# An antibody Fv on the helical face of ribosomal protein uS15

The surface this Fv covers on small ribosomal subunit protein uS15, from Methylacidiphilum infernorum, is mostly helical, with exposed leucines set among arginines.

Target sequence: MEVETDKKKLIESFRLHEKDTGSAVVQVALLTQKIKRLTAHLQNNRKDHSSRRGLLRMVNRRRKLLEYLNRTEPEKYREMLSRLSLRK

Starting Fv: VH: QITLKESGPTLVKPTQTLTLTCSFSGFSLSDPDISVGWIRQPPGKALEWLALIASNDEKYHTTSLKTRLTISKDTSKNQVVLTMTNMDPVDTATYYCARLFDVVLIGEGFIDIWGQGTTVTVSS VL: ELVLTQPPSVSAAPGQKVTISCSGSSSDFAEYLVSWYQQLPGTAPKLLIYDNNKRPSGIPDRFSGSKSGTSATLGITGLQTGDEADYYCGTWDVIAQEYVFGGGTELTVL

Structure prediction before any mutation:
Amino acid sequence: MEVETDKKKLIESFRLHEKDTGSAVVQVALLTQKIKRLTAHLQNNRKDHSSRRGLLRMVNRRRKLLEYLNRTEPEKYREMLSRLSLRK
Amino acid sequence: QITLKESGPTLVKPTQTLTLTCSFSGFSLSDPDISVGWIRQPPGKALEWLALIASNDEKYHTTSLKTRLTISKDTSKNQVVLTMTNMDPVDTATYYCARLFDVVLIGEGFIDIWGQGTTVTVSS
Amino acid sequence: ELVLTQPPSVSAAPGQKVTISCSGSSSDFAEYLVSWYQQLPGTAPKLLIYDNNKRPSGIPDRFSGSKSGTSATLGITGLQTGDEADYYCGTWDVIAQEYVFGGGTELTVL
Repeated sequence: MEVETDKKKLIESFRLHEKDTGSAVVQVALLTQKIKRLTAHLQNNRKDHSSRRGLLRMVNRRRKLLEYLNRTEPEKYREMLSRLSLRK
Repeated sequence: QITLKESGPTLVKPTQTLTLTCSFSGFSLSDPDISVGWIRQPPGKALEWLALIASNDEKYHTTSLKTRLTISKDTSKNQVVLTMTNMDPVDTATYYCARLFDVVLIGEGFIDIWGQGTTVTVSS
Repeated sequence: ELVLTQPPSVSAAPGQKVTISCSGSSSDFAEYLVSWYQQLPGTAPKLLIYDNNKRPSGIPDRFSGSKSGTSATLGITGLQTGDEADYYCGTWDVIAQEYVFGGGTELTVL
């Protein structure tokens, strides 16, 4: 319940336009949240090979989306980096 | 012109705590892409990464030395400080301060600017 | 724990090509980006290659990088006596959340 509420808030905070619901910016934000959770899980569960593979797949997908954003929307890319850093 | 400079004692005794300061200029640690970290190199040996601190105050330490290392920053002074407890003669090395990119966001950081290094000798 | 293994030394004559390998001990390494650092005698290291194959400004194109699977390679063509140095690969270990260097390779130009 609380995780679903946070995910919804995260999606809405990064929505740039009404057409951006599945945009690369939203996907990066969602991946970043999942990566943080899974990284924390793996610090105490290093032998969970399914989660290790899942983490690395998400990191690679996020990298490709970030490369796309930096190439196509550099100002939004910089704004998103600041937003993600501040979520600490 | 971007620079990083290491300062601190060049000689410490076993069991003492080492405190090193990195003073940098030409960039700010407020940039979310940027981290500042520490690497050491014992005489004639390979590089060993120690720790870094990101603009959002996230800290990362090498697993083998995690309990001995503390890293902090003072953004207003453009400084990063490394503290290493319980020094031993095997910790004799050149210590480098360095700037890293992309650690926080991608987890794929690289080290783009290195300081000149400071040699710390630990002798009984 | 990810370990990056490099040959301890390589040598070649001026004008020749040399390659330096960097092999990861874990399949996780196949998904990571590799950087290469050059350390001239008595100096601090400097960035030579990042993101597997990209050169920062000021690095000549005779330095190249590639990565396939768990193996990365630094290539140096047109070898010069000034290239005599120690070369390190490095990567961020996403799982362990720490930076890892290879053991280094001493390049001798004969």

All structures and outcomes here are computed, and none has been measured. Numbering runs sequentially along each chain, with no antibody scheme. Binder residues are labelled heavy or light, and all others belong to the target.

Initially, the light chain lies over R52, L55 and L56, while the heavy chain reaches from R62 and R63 across to R78, L81 and S85. Each design is built on the running best, which at first is the starting Fv.

## Around L56 and L81

Light E31D/A96W is likely detrimental to binding, as modelled against the running best. Light E31 rests against L56 and hydrogen-bonds to N60, while light A96 only grazes R46. The variant cannot be placed reliably, so its contacts are unknown. The shorter aspartate may cover L56 less well, or the tryptophan may crowd its loop.

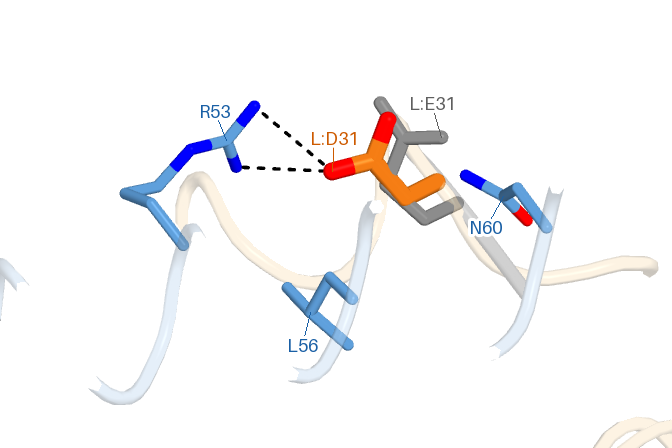
Light E31D, with the old side chain gray, the new one orange, and target R53, L56 and N60 blue. These views use one predicted model apiece and draw its polar contacts as dashes; the text goes by what most predictions agree on, which may be fewer bonds.

Heavy L105Q with light I95P brings a large decline in predicted affinity. Heavy L105 lies against L81 and L84, its backbone bonded to R62, and light I95 nestles among R52, L55 and L56. No dependable complex emerges. A polar amide probably suits the leucine patch poorly, and proline could distort light CDR3.

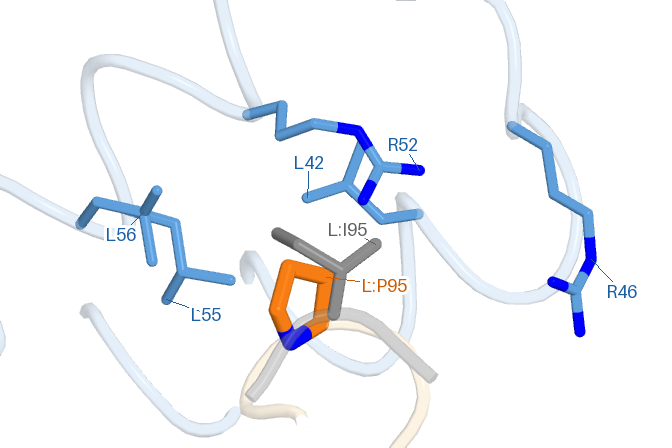
Light I95P among target L42, R46, R52, L55 and L56.

Under light Y32R/Q97H, predicted binding is worse. Light Y32 covers L56, and light Q97 touches T39 while hydrogen-bonding to Q43. The new geometry is uncertain, but arginine would bring positive charge to an already basic helix, and histidine may miss the bond to Q43.

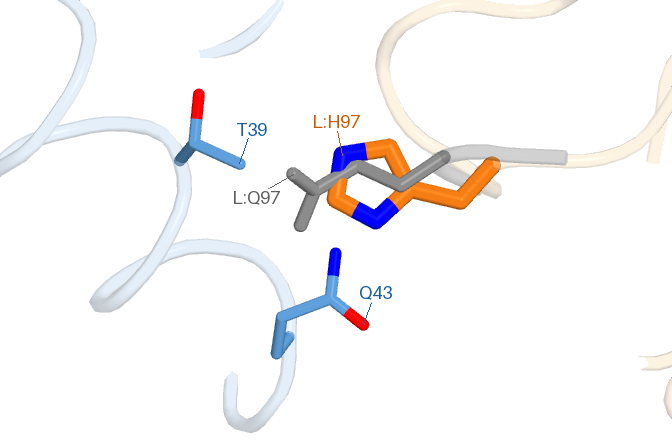
Light Q97H beside target T39 and Q43.

Modelled binding after heavy N56W with light D28Q is sharply reduced. Heavy N56 hydrogen-bonds to the backbone of S85, and light D28 forms a salt bridge with R52 beside L56. The variant has no settled orientation. Tryptophan may be too bulky for its site, and neutral glutamine cannot keep an ion pair.

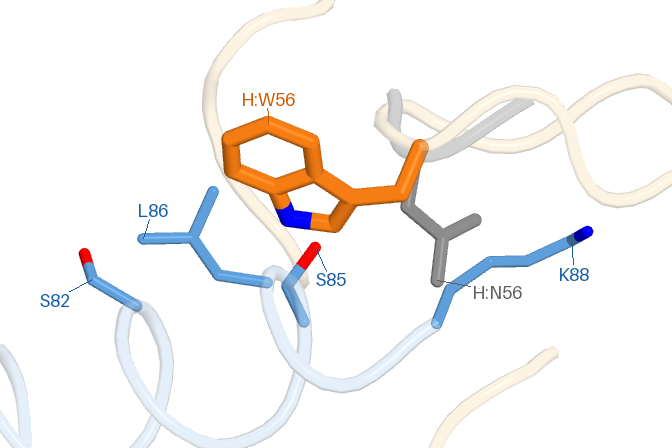
Heavy N56W, laid onto the earlier design's pose, near target S82, S85, L86 and K88.

When light E31A/I95L is introduced, predicted binding declines steeply. Both original side chains touch L56, and their replacements cannot be located with confidence. Alanine removes most of a side chain, while leucine stays hydrophobic but moves the branch point, so either could loosen the fit.

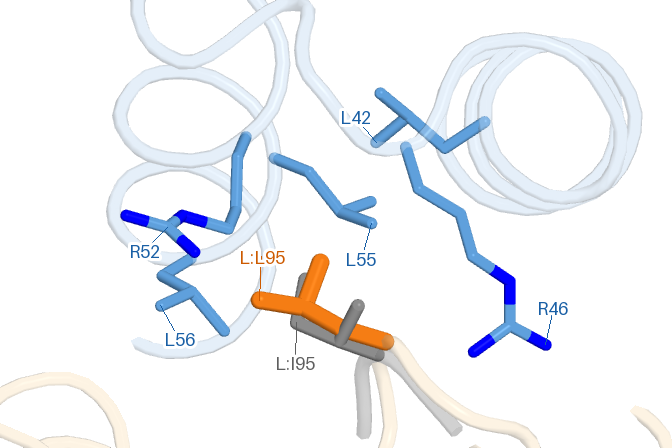
Light I95L with target L42, R46, R52, L55 and L56.

Heavy D33N with light D28Y is predicted to be highly detrimental. Heavy D33 pairs with R78 beside L81, much as light D28 pairs with R52. There is no trustworthy structure to inspect, but removing negative charge from both chains plausibly weakens attraction to this basic face.

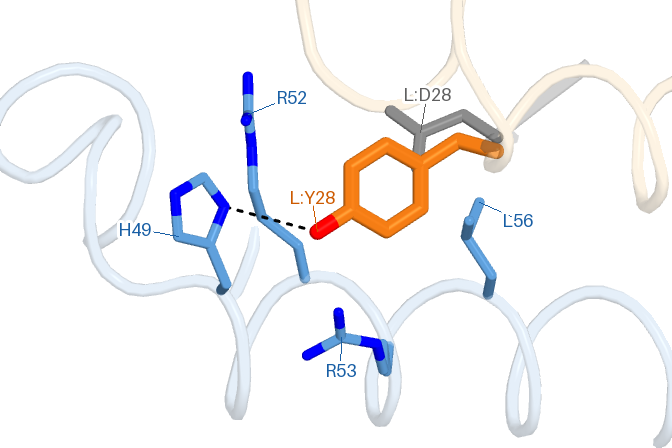
Light D28Y near target H49, R52, R53 and L56.

For light D28K/Y32L, computed affinity falls far below the running best. Lysine puts a like charge where light D28 meets R52, and leucine replaces the ring of light Y32 on L56. Repulsion is a reasonable guess, although the variant's placement is unresolved.

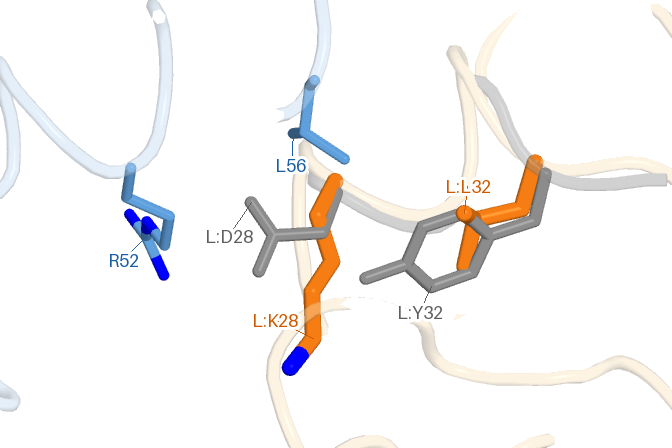
Light D28K/Y32L with target R52 and L56.

Under light E31Q/Q97S, expected binding is worse. Glutamine keeps the length of light E31, beside L56 and N60, but drops its charge. Serine is probably too short to reach T39 and Q43 as light Q97 does. No reliable new contacts are available to explain the decline.

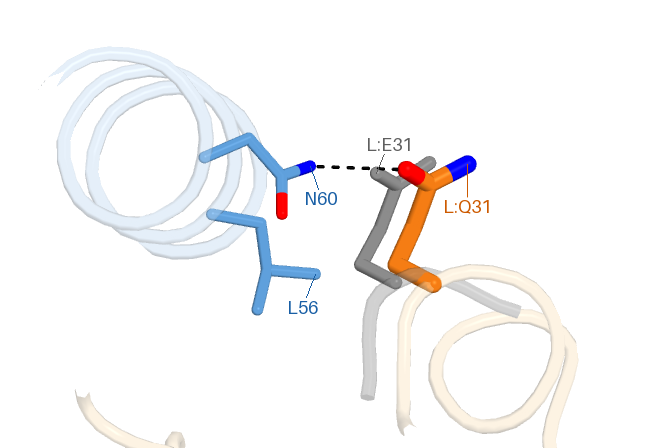
Light E31Q beside target L56 and N60.

## From R63 to Y77 and the C-terminus

Predicted binding after heavy D31Y with light L33E is reduced. Heavy D31 forms a salt bridge with R78, and light L33 leans on R63. Glutamate might seem a natural partner for that arginine, yet the model finds no convincing arrangement. Losing either the ion pair or the nonpolar contact could be responsible.

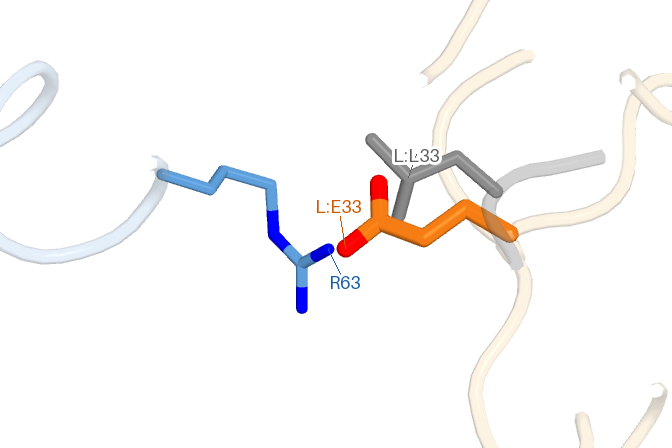
Light L33E beside target R63.

When heavy E58D/D102R is introduced, predicted binding improves. Neither original residue holds a steady contact with the target. Now heavy D58 forms a salt bridge with K88, and heavy R102 hydrogen-bonds to Y77. Heavy D33 also gains a hydrogen bond to Y77, and light E31 a backbone bond to N60. The wider polar network probably helps, and both mutations pass into the running best.

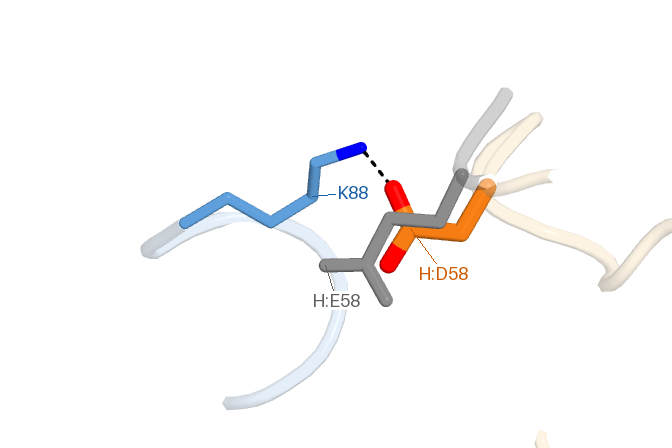
Heavy E58D beside target K88.

Heavy R102Y with light D51I is likely detrimental, judged by prediction against this new running best. Heavy Y102 merely brushes Y77, giving up the hydrogen bond, and light E31 loses its backbone bond to N60. Light I51 removes a like charge near E67 but makes no lasting contact. Any electrostatic relief seems too small to compensate.

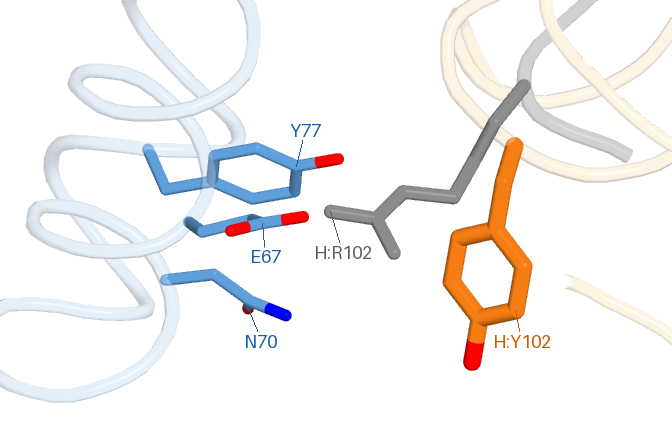
Heavy R102Y with target E67, N70 and Y77.

Heavy D58N/L105N shows a decline in predicted affinity. Heavy N58 still touches K88, but without the salt bridge. Heavy N105 keeps the backbone bond to R62 but loses L81 and L84, and light V94 slips off V59. As with glutamine earlier, a polar side chain at heavy 105 appears a poor match for the leucines.

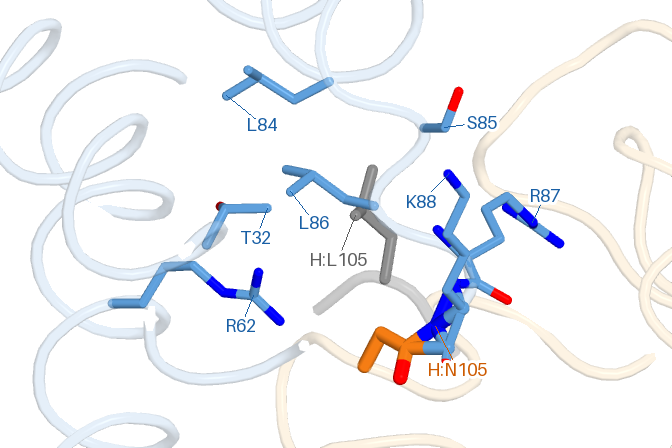
Heavy L105N with target residues including R62, L84, S85 and K88.

Under heavy D33E with light E31L, predicted binding is better. Heavy E33 keeps the hydrogen bond and contact with Y77 and, presumably through its extra length, also reaches L81 and pairs with R78. Light L31 retains L56 and the backbone bond to N60, so the lost side-chain bond to N60 looks dispensable. Nearby, light I95 trades L56 for L55, and light V94 leaves V59. Both mutations are carried forward, though their contributions cannot be separated.

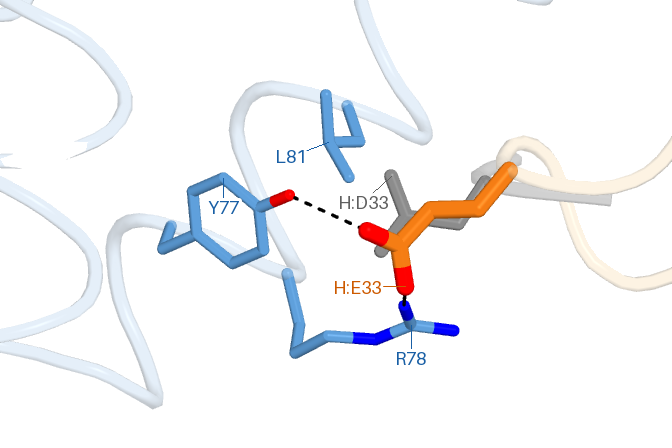
Heavy D33E with target Y77, R78 and L81.

## The helix from R52 to R63

Computed binding after heavy G107L/E108Q is improved. Heavy G107 scarcely reaches V59, whereas leucine settles against it. Heavy Q108 gives up the salt bridge to R63 but stays against that side chain, adding contact with V59 and a hydrogen bond to N60. Light I95 regains L56. Fuller coverage of this helix apparently outweighs losses elsewhere: heavy D31 and heavy E33 no longer pair with R78, and heavy N56 sits less snugly on S85. This design becomes the running best.

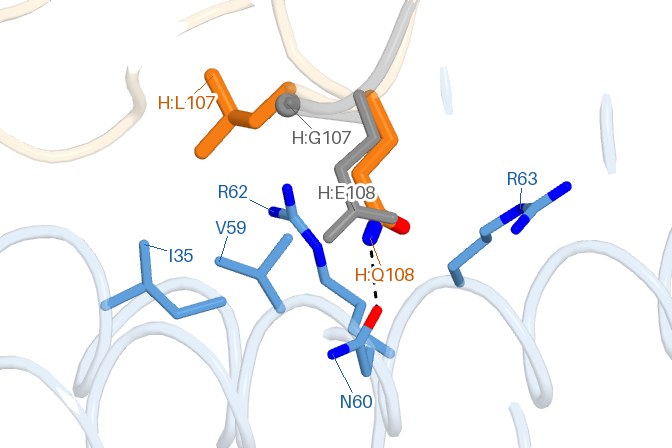
Heavy G107L/E108Q with target I35, V59, N60, R62 and R63.

When light D51S/I95R enters the running best, predicted binding drops sharply. Light D51 by now forms a salt bridge with R63, and light I95 sits against R52 and L56. The variant cannot be positioned with any certainty. Serine forfeits the charge, and arginine likely fits badly in a nonpolar contact next to R52.

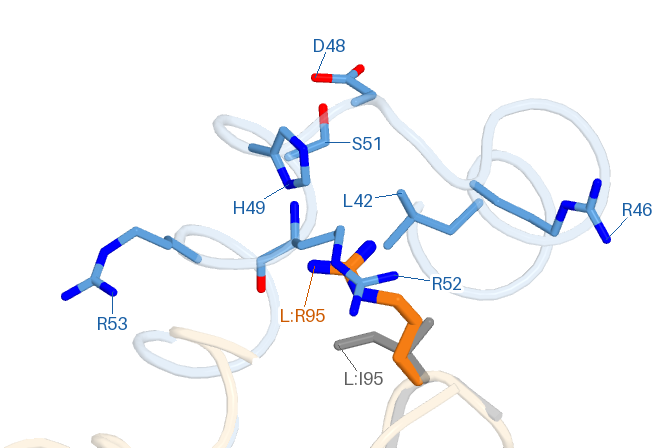
Light I95R, laid onto the earlier design's pose, near target residues including R46, H49, R52 and R53.

Light D28Y/L33I is expected to be strongly detrimental to binding. In the running best, light D28 forms salt bridges with R52 and R53. Tyrosine lies against both arginines and L56 and hydrogen-bonds to H49, but carries no charge. Light I33 loses hold of R63, and light L31 leaves R53. Added bulk seems no substitute for the ion pairs, though the isoleucine may share the blame.

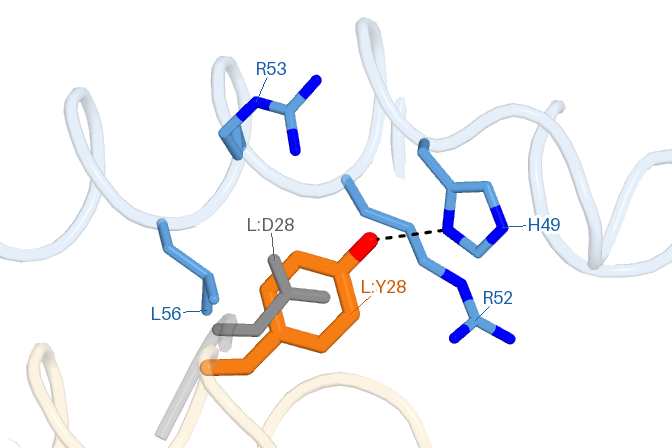
Light D28Y among target H49, R52, R53 and L56.

## What this face of uS15 asks of a binder

The best design overall carries heavy D33E/E58D/D102R/G107L/E108Q and light E31L. It is predicted to bind far better than the start, with a confidently modelled interface.

Its sequence: VH: QITLKESGPTLVKPTQTLTLTCSFSGFSLSDPEISVGWIRQPPGKALEWLALIASNDDKYHTTSLKTRLTISKDTSKNQVVLTMTNMDPVDTATYYCARLFRVVLILQGFIDIWGQGTTVTVSS VL: ELVLTQPPSVSAAPGQKVTISCSGSSSDFALYLVSWYQQLPGTAPKLLIYDNNKRPSGIPDRFSGSKSGTSATLGITGLQTGDEADYYCGTWDVIAQEYVFGGGTELTVL

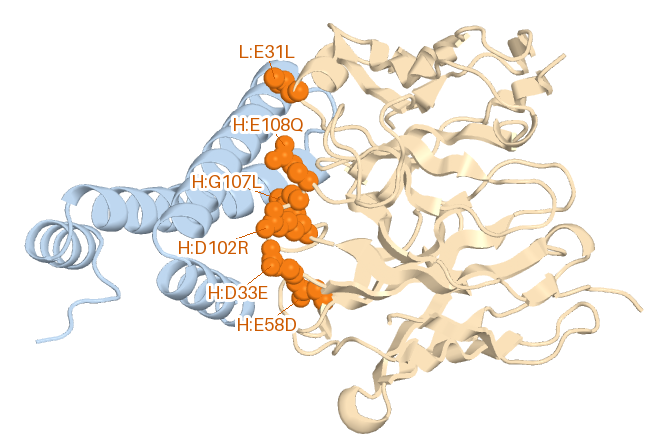
The whole final complex, with the target pale blue, the binder pale orange and side chains that differ from the start as orange spheres.

Every design changes a pair of residues, so preferences at single positions remain inferences. The predictions favor nonpolar cover over the target's exposed hydrophobic residues: light L31, Y32, V94 and I95 around L56, heavy L107 on V59, and heavy L105 against L84. At the arginines they favor acids in particular places, chiefly light D28 facing R52 and R53, and also light D51 at R63. That arginine is flanked by light L33 and heavy Q108, so not every neighbor needs a charge.

Around Y77, the predictions favor long hydrogen-bonding side chains, heavy E33 and R102, with the compact heavy N56 at the backbone of S85. Heavy D58 is retained, although its bridge to K88 is not part of the final interface.

They argue against replacing light D28, reshaping light I95, making heavy L105 polar, or adding positive charge near R52 and L56.